Side-chain choices for a nanobody against a sigma-70 region 2 domain

The starting design is a nanobody modelled against a largely helical surface of an RNA polymerase sigma-70 region 2 domain-containing protein from Bacillota, with all three CDR loops in contact. Every structure and outcome here comes from computation, and none has been measured.

Target sequence: MFDSLLDKARAGDKASKEEIINRLQPLIISSIRRYYNKPKEYEDLIQDGNLIILECIEDYEPSKGVHFLGYVKTMLRYLYLDKHKTKIHHSLNEVVGDGEVE

Starting nanobody: QVQLVETGGGLVQPGGSLRLSCTASGFTFSLHPMNWVRQAPGKGLEWLSLIGLHNGVTSYADSVKGRFTISRDNAKNTLYLQMNSLQPDDTAVYFCARLAGVYGDPSDAIYDHWGQGTQVTVSS

In silico complex, binder last:
Amino acid sequence: MFDSLLDKARAGDKASKEEIINRLQPLIISSIRRYYNKPKEYEDLIQDGNLIILECIEDYEPSKGVHFLGYVKTMLRYLYLDKHKTKIHHSLNEVVGDGEVE
Amino acid sequence: QVQLVETGGGLVQPGGSLRLSCTASGFTFSLHPMNWVRQAPGKGLEWLSLIGLHNGVTSYADSVKGRFTISRDNAKNTLYLQMNSLQPDDTAVYFCARLAGVYGDPSDAIYDHWGQGTQVTVSS
Repeated sequence: MFDSLLDKARAGDKASKEEIINRLQPLIISSIRRYYNKPKEYEDLIQDGNLIILECIEDYEPSKGVHFLGYVKTMLRYLYLDKHKTKIHHSLNEVVGDGEVE
Repeated sequence: QVQLVETGGGLVQPGGSLRLSCTASGFTFSLHPMNWVRQAPGKGLEWLSLIGLHNGVTSYADSVKGRFTISRDNAKNTLYLQMNSLQPDDTAVYFCARLAGVYGDPSDAIYDHWGQGTQVTVSS
């Protein structure tokens, strides 16, 4: 049960945090592929996603009209979109003035 | 306890400029996309701008593009909106808001925390 696992993780249980991260690996991978698909960087990008999930567990507010997975998906989206701004050799046309929230 | 507090509103003449600030506390500011939204008298909410986790990912509504600039200082937990070339139609209460979700359609954005708002009045 994801809700019970999340409750334990928010209380600080390390095993529950690890299980959430493991279950969300497909979401991390799909977010990388959609927003910043650089195969040579995947190991580092996945670790960035893992850290974001840990922060989401801490910062998520269940009563505010969004499910945890939707919250995580949104935070991963902006994590990987932000990577474009650190890449000098990427086309700036992909990110300059582009505020389209998808 | 999440808190968002806007400051910097006021009365300004047409063509003038203002800079709004939003100080955040109670959450990891640097890991949350942030937004500015306004409400003109008698009108609904109008989304103005979004910023990602750093100053590189931004978007703007057409009504303010080129005149308004969103930025953030993660070290100070502060979101900014620089407003230039202000016109009477910009008169509104301005809110900062924390993004919690976007479900495909831009109109479906969900904000889980709002500030109290700051009044901007542009009058000749």

Numbering is sequential along each chain and follows no antibody scheme. In CDR1, the binder's T28 hydrogen bonds to target E55, L31 rests against target I52 and E55, and H32 hydrogen bonds to target D59 and Y71. The target's Y78, on a helix, is surrounded by binder P33, L50, L53, V57 and L99. Nearby, binder H54 hydrogen bonds to target D82, and the backbone of binder V102 to target T74. At the end of CDR3, D112 and H113 meet the target loop residues K64 and E61, respectively. This is the initial working design, and each variant is compared with the working design as it then stands.

With F27→T + Y103→F, predicted binding is essentially unchanged. In CDR1, position 27 gives up a faint contact with target D59, while in CDR3, F103 settles against target G70, which the tyrosine only grazed. The pose shifts, adding a salt bridge from binder R98 to target E61 but losing the hydrogen bonds from binder T28 to target E55 and binder H32 to target D59. Gains and losses appear to cancel, and neither mutation is kept.

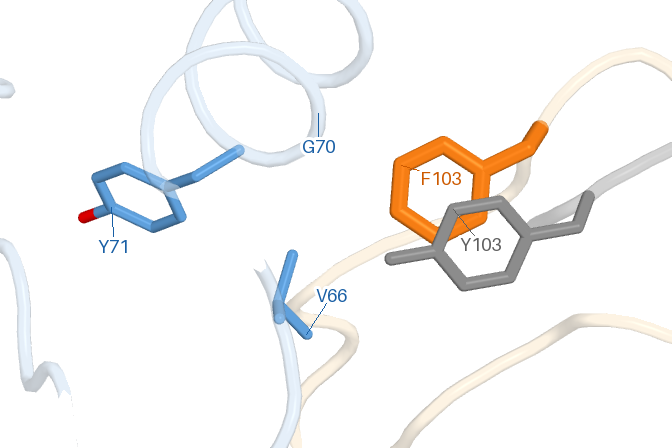
Y103→F beside target V66, G70 and Y71, with the old binder laid onto the new pose, the old side chain in gray, the new one in orange and target residues in blue. Only one of the repeated predictions is pictured each time, with dashes for its possible hydrogen bonds; the text follows the consensus of the predictions, so the two can differ.

A100→G is predicted to be deleterious. This CDR3 alanine lies at the edge of contact with target V66, G70, Y71, T74 and M75, and without its methyl group the binder cannot be placed reliably. Glycine may leave a gap or make the loop too flexible, so alanine stays.

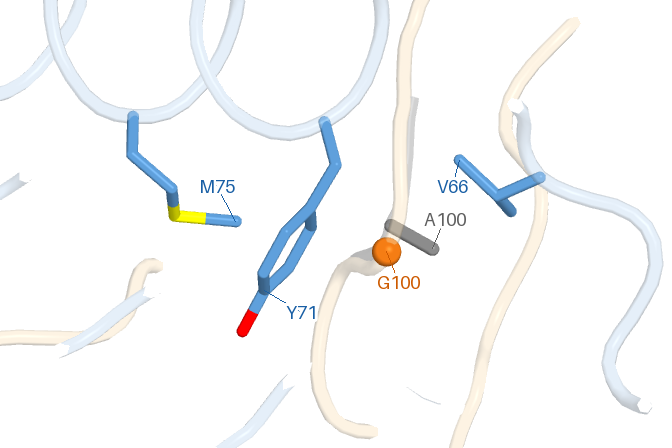
A100→G with target V66, Y71 and M75.

The P33→W + L53→K variant is expected to be a weaker binder. In the working design, P33 of CDR1 lies against target M75 and Y78, and L53 of CDR2 against target Y78 and L79. The variant has no dependable pose. A bulky indole could crowd this hydrophobic patch and a lysine could bring an unpaired charge into it, but the two effects cannot be separated.

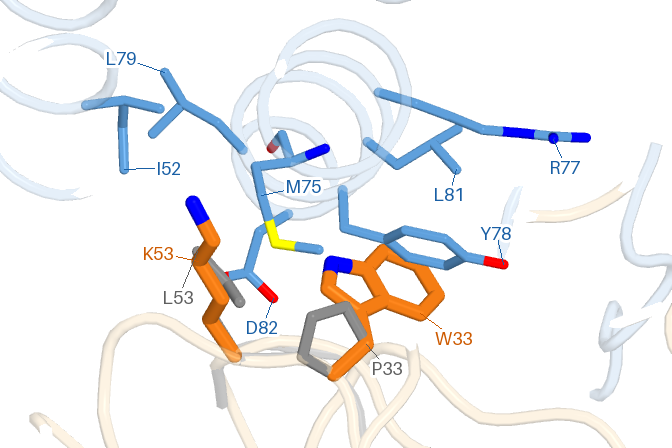
P33→W + L53→K laid onto the earlier design's pose, near target M75, Y78, L79 and D82.

Predicted binding is reduced for L99→M + D112→E. Both are conservative CDR3 mutations, at sites where leucine touches target T74 and Y78 and aspartate touches target K64, yet the binding mode becomes uncertain. Longer, more flexible side chains may fit less well, though either mutation could be responsible.

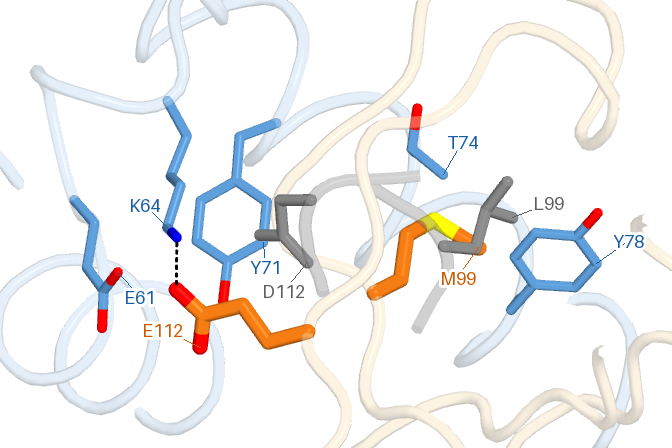
L99→M + D112→E with target E61, K64, Y71, T74 and Y78.

G56→S + I110→L also lowers predicted binding. G56 in CDR2 only brushes target K85, and I110 in CDR3 skims the target loop from K64 to V66. These light contacts do not explain the loss, and the variant offers no trustworthy complex to inspect.

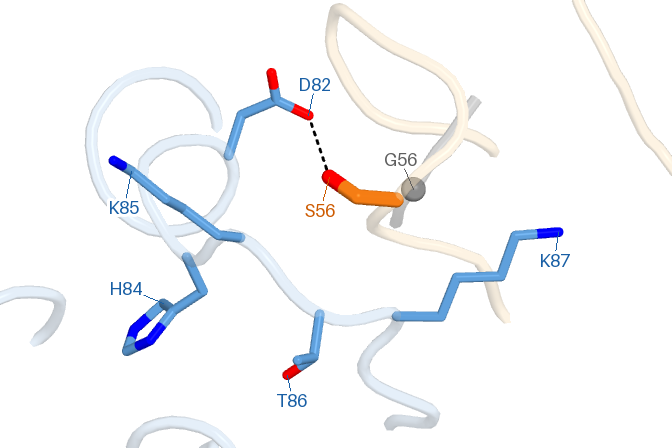
G56→S near target D82, K85 and T86.

Combining F27→I + G104→L is predicted to be deleterious. Binder F27 is marginally in reach of target D59, and G104 in CDR3 has no consistent partner. The mutated binder finds no convincing placement. An effect on loop shape is plausible, since glycine permits backbone angles that leucine disfavors, but neither mutation is tested alone.

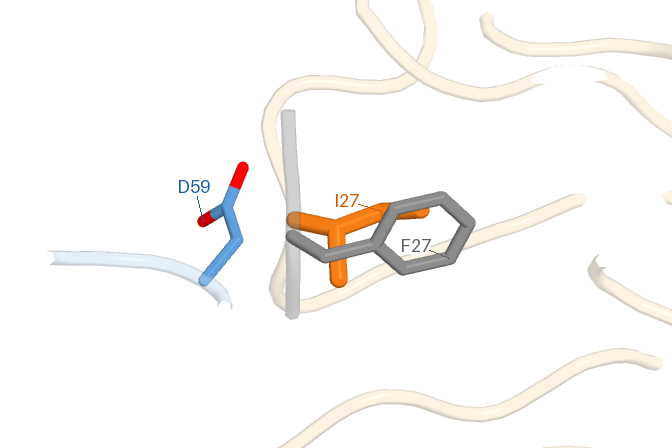
F27→I near target D59, with the variant laid onto the earlier design's pose.

A100→Y is expected to give a weaker binder. The mutation puts a large aromatic ring where a methyl group sat between the target's V66 loop and the helix carrying Y71 and M75. The pose is no longer well defined, suggesting that the alanine's light contacts do not imply room for a ring.

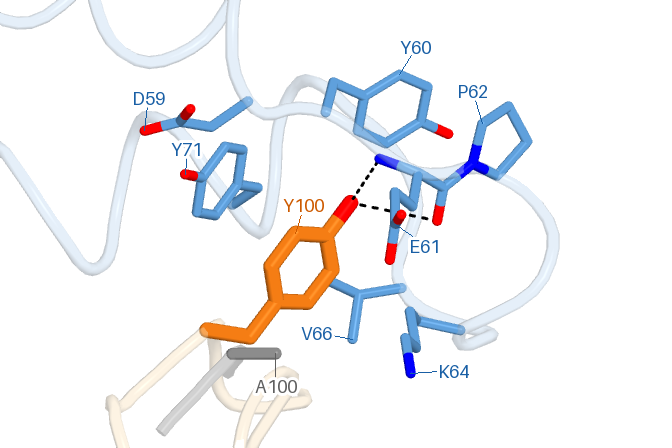
A100→Y among target residues including E61, K64, V66 and Y71.

For A100→F, predicted binding is again reduced. Phenylalanine offers the same target surface a ring without a hydroxyl, and the placement is still unreliable. Burying a polar group is therefore unlikely to be the whole problem with tyrosine.

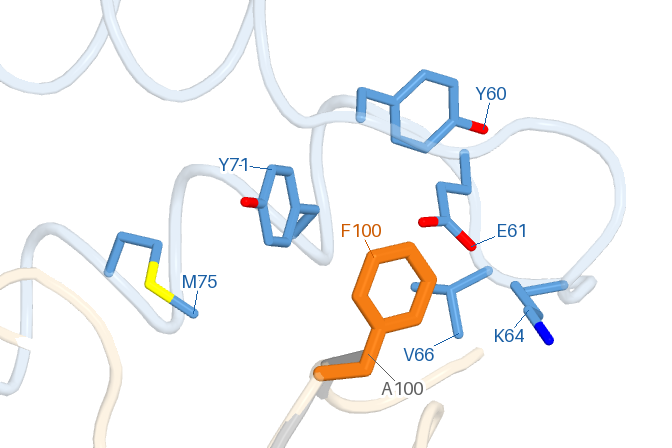
A100→F with target K64, V66, Y71 and M75.

F27→W + A100→L is predicted to be deleterious. The pair enlarges both a peripheral residue near target D59 and the alanine near target V66 and Y71, and no clear binding mode emerges. Crowding at binder position 100 would agree with the aromatic variants, although the tryptophan may contribute.

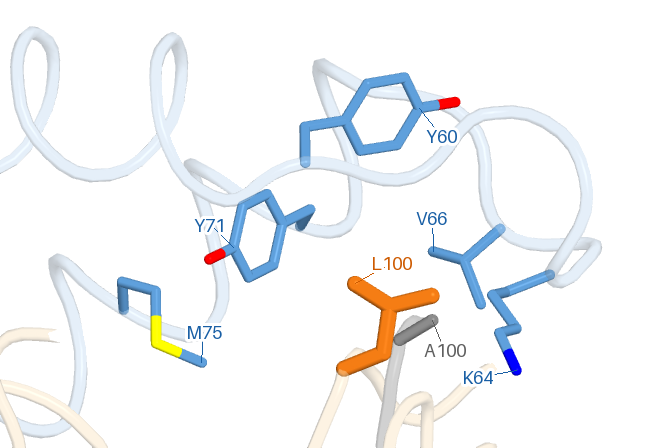
A100→L beside target V66, Y71 and M75.

A100→V reduces predicted binding as well. Even this modest, branched side chain leaves the pose in doubt. Since both shrinking and enlarging the residue fare worse, the space beside target Y71 seems suited to a methyl group. The working design is still the starting sequence.

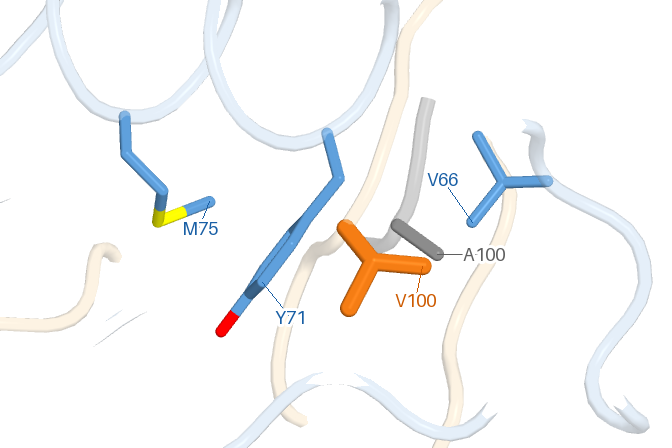
A100→V with target V66, Y71 and M75.

The G101→A variant is expected to be a much stronger binder. The CDR3 glycine made only glancing contact with target T74, whereas alanine rests on target V66. Its methyl group gives that valine a nonpolar partner, and it may also steady CDR3 by narrowing the range of backbone conformations. A101 enters the working design.

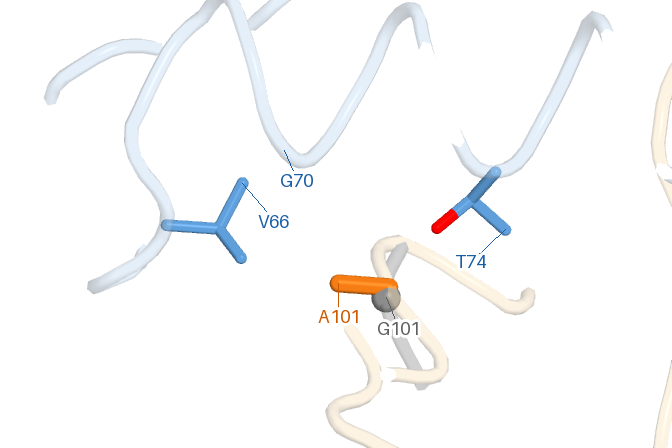
G101→A with target V66, G70 and T74.

Adding L50→V improves predicted binding. Both side chains at this CDR2 position contact target Y78, so shortening the residue preserves the interaction. The new contact appears elsewhere, between binder V102 and target R77. The smaller residue may let the target helix seat more closely against CDR3. V50 is carried forward along with A101.

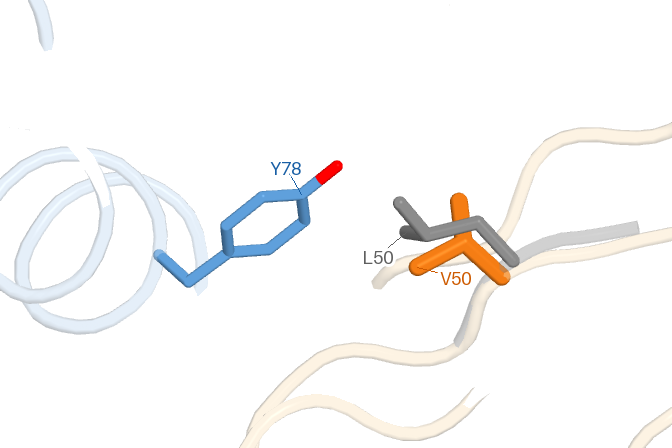
L50→V next to target Y78.

L31→I is predicted to be deleterious. Leucine at this point contacts target E55, and isoleucine reaches target I52 as well, but the surrounding interactions change. Binder H32 switches its hydrogen bond from target D59 to Y71, binder R98 trades a salt bridge with target E61 for a hydrogen bond to the D59 backbone, and binder A100 loses its packing against target Y71. Branching close to the backbone may nudge CDR1 and its neighbors enough to outweigh the added contact. Leucine is retained.

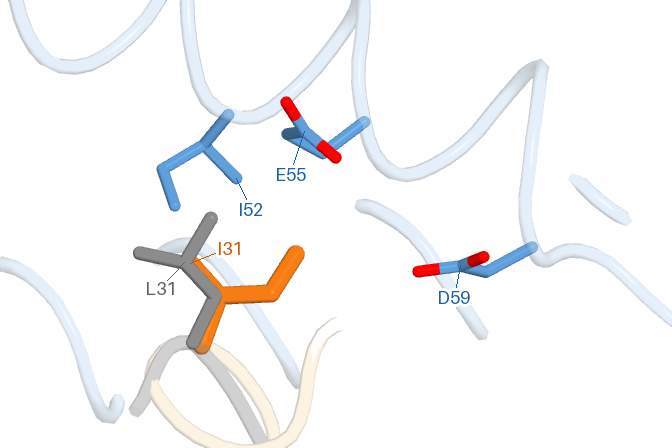
L31→I with target I52, E55 and D59.

L31→Y is predicted to be neutral. Tyrosine touches target I52 and E55, just as isoleucine does, but without the changes elsewhere. The site evidently has room for a large residue, and reaching I52 brings no clear benefit in itself. The working design keeps L31.

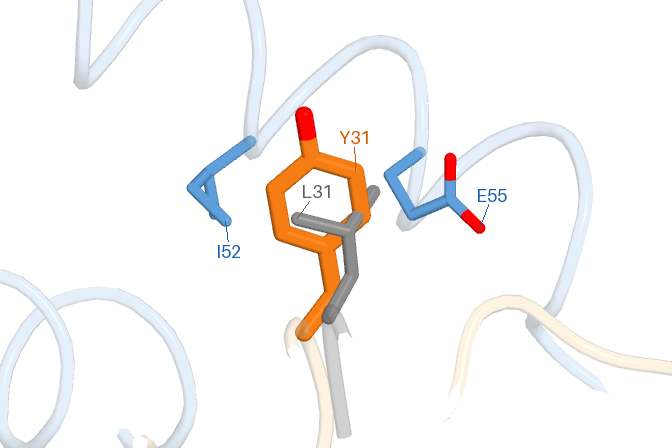
L31→Y beside target I52 and E55.

Predicted binding falls sharply with P33→V. Proline contacts both M75 and Y78 on the target, while valine holds only Y78, and the contact between binder V102 and target R77 disappears too. The two residues are similar in size, so the loss probably reflects the shape of the proline ring and the restraint it places on CDR1. Proline stays.

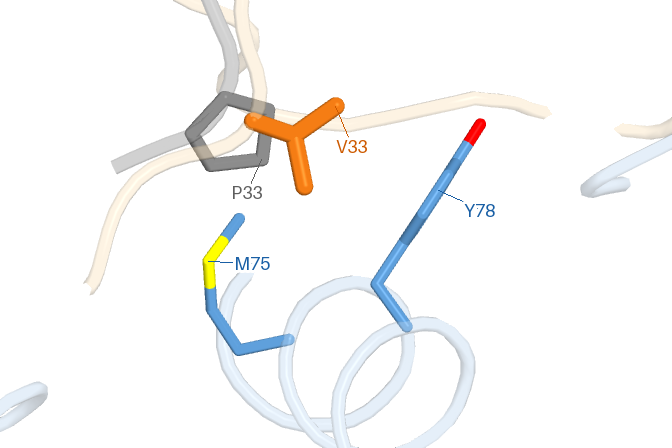
P33→V with target M75 and Y78.

L99→V is expected to make a far weaker binder. Leucine lies firmly against target T74 and Y78, but the shorter valine merely grazes T74 and M75. Binder V57 also loses target K85, and binder H32 moves its hydrogen bond from target D59 to Y71. New packing by binder H32 and V102 does not compensate. Position 99 appears to need the reach of leucine to engage target Y78, and the mutation is dropped.

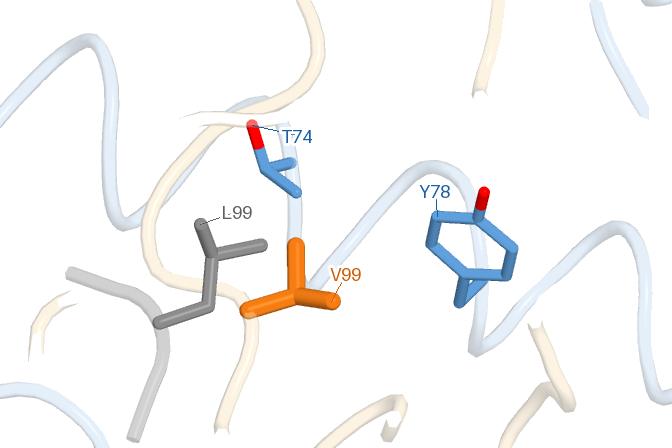
L99→V with target T74 and Y78.

H54→S + G56→L is predicted to be beneficial. In CDR2, serine preserves the backbone and side-chain hydrogen bonding to target D82, while giving up the packing of the histidine ring. Leucine extends along target K85, T86 and H89, where glycine scarcely reached K85, and binder V102 gains packing against target T74. Polar residues such as lysine and threonine still have nonpolar surfaces that a leucine can cover. That is a plausible source of the gain, though neither mutation is isolated. Both are kept.

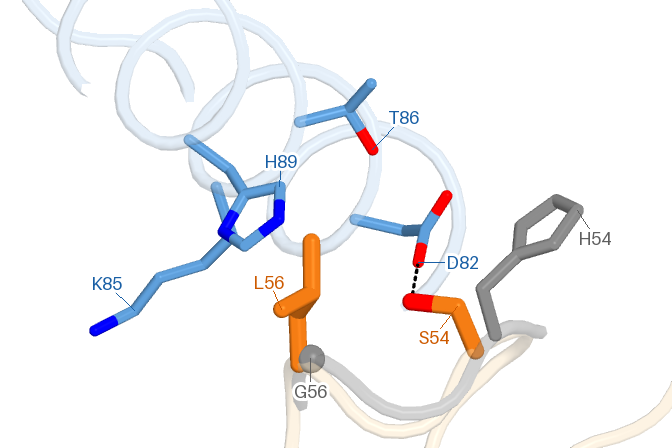
H54→S + G56→L with target D82, K85, T86 and H89.

The best design overall carries L50→V + H54→S + G56→L + G101→A. Its interface is modelled with confidence, and it is expected to be a much stronger binder than the starting design.

Final nanobody: QVQLVETGGGLVQPGGSLRLSCTASGFTFSLHPMNWVRQAPGKGLEWLSVIGLSNLVTSYADSVKGRFTISRDNAKNTLYLQMNSLQPDDTAVYFCARLAAVYGDPSDAIYDHWGQGTQVTVSS

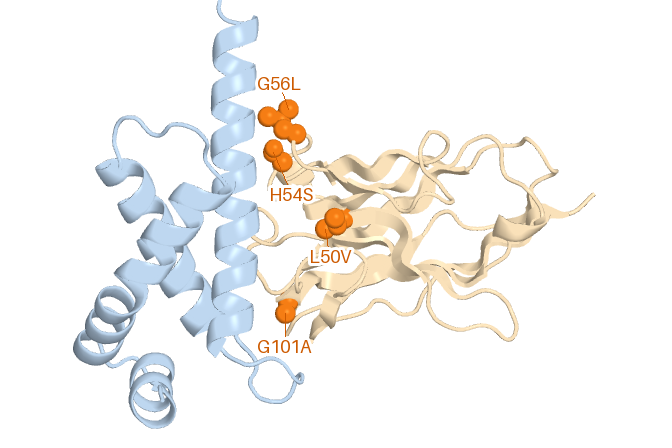
The whole final complex, with the target in pale blue, the binder in pale orange and the side chains that differ from the start as orange spheres.

The predictions favor a closely fitted hydrophobic cluster around target Y78, built from binder P33, V50, V57 and L99, with L53 alongside on target L79. Shape matters within this cluster: valine is preferred to leucine at position 50, but is a poor substitute for leucine at 99 or proline at 33. Farther along the helix, the favored pairing is a small hydrogen-bonding residue at binder position 54 for target D82 and a leucine at 56 to cover target K85, T86 and H89.

In CDR3, the predictions favor alanine at both 100 and 101, facing target Y71 and V66, while the backbones of binder V102 and G104 hydrogen bond to target T74 and R77. The target's acidic residues take polar partners, with binder H32 at D59 and binder R98 and H113 at E61. Binder position 31 accepts leucine or tyrosine. The substitutions to avoid are glycine or side chains larger than alanine at 100, isoleucine at 31, and valine at 33 or 99.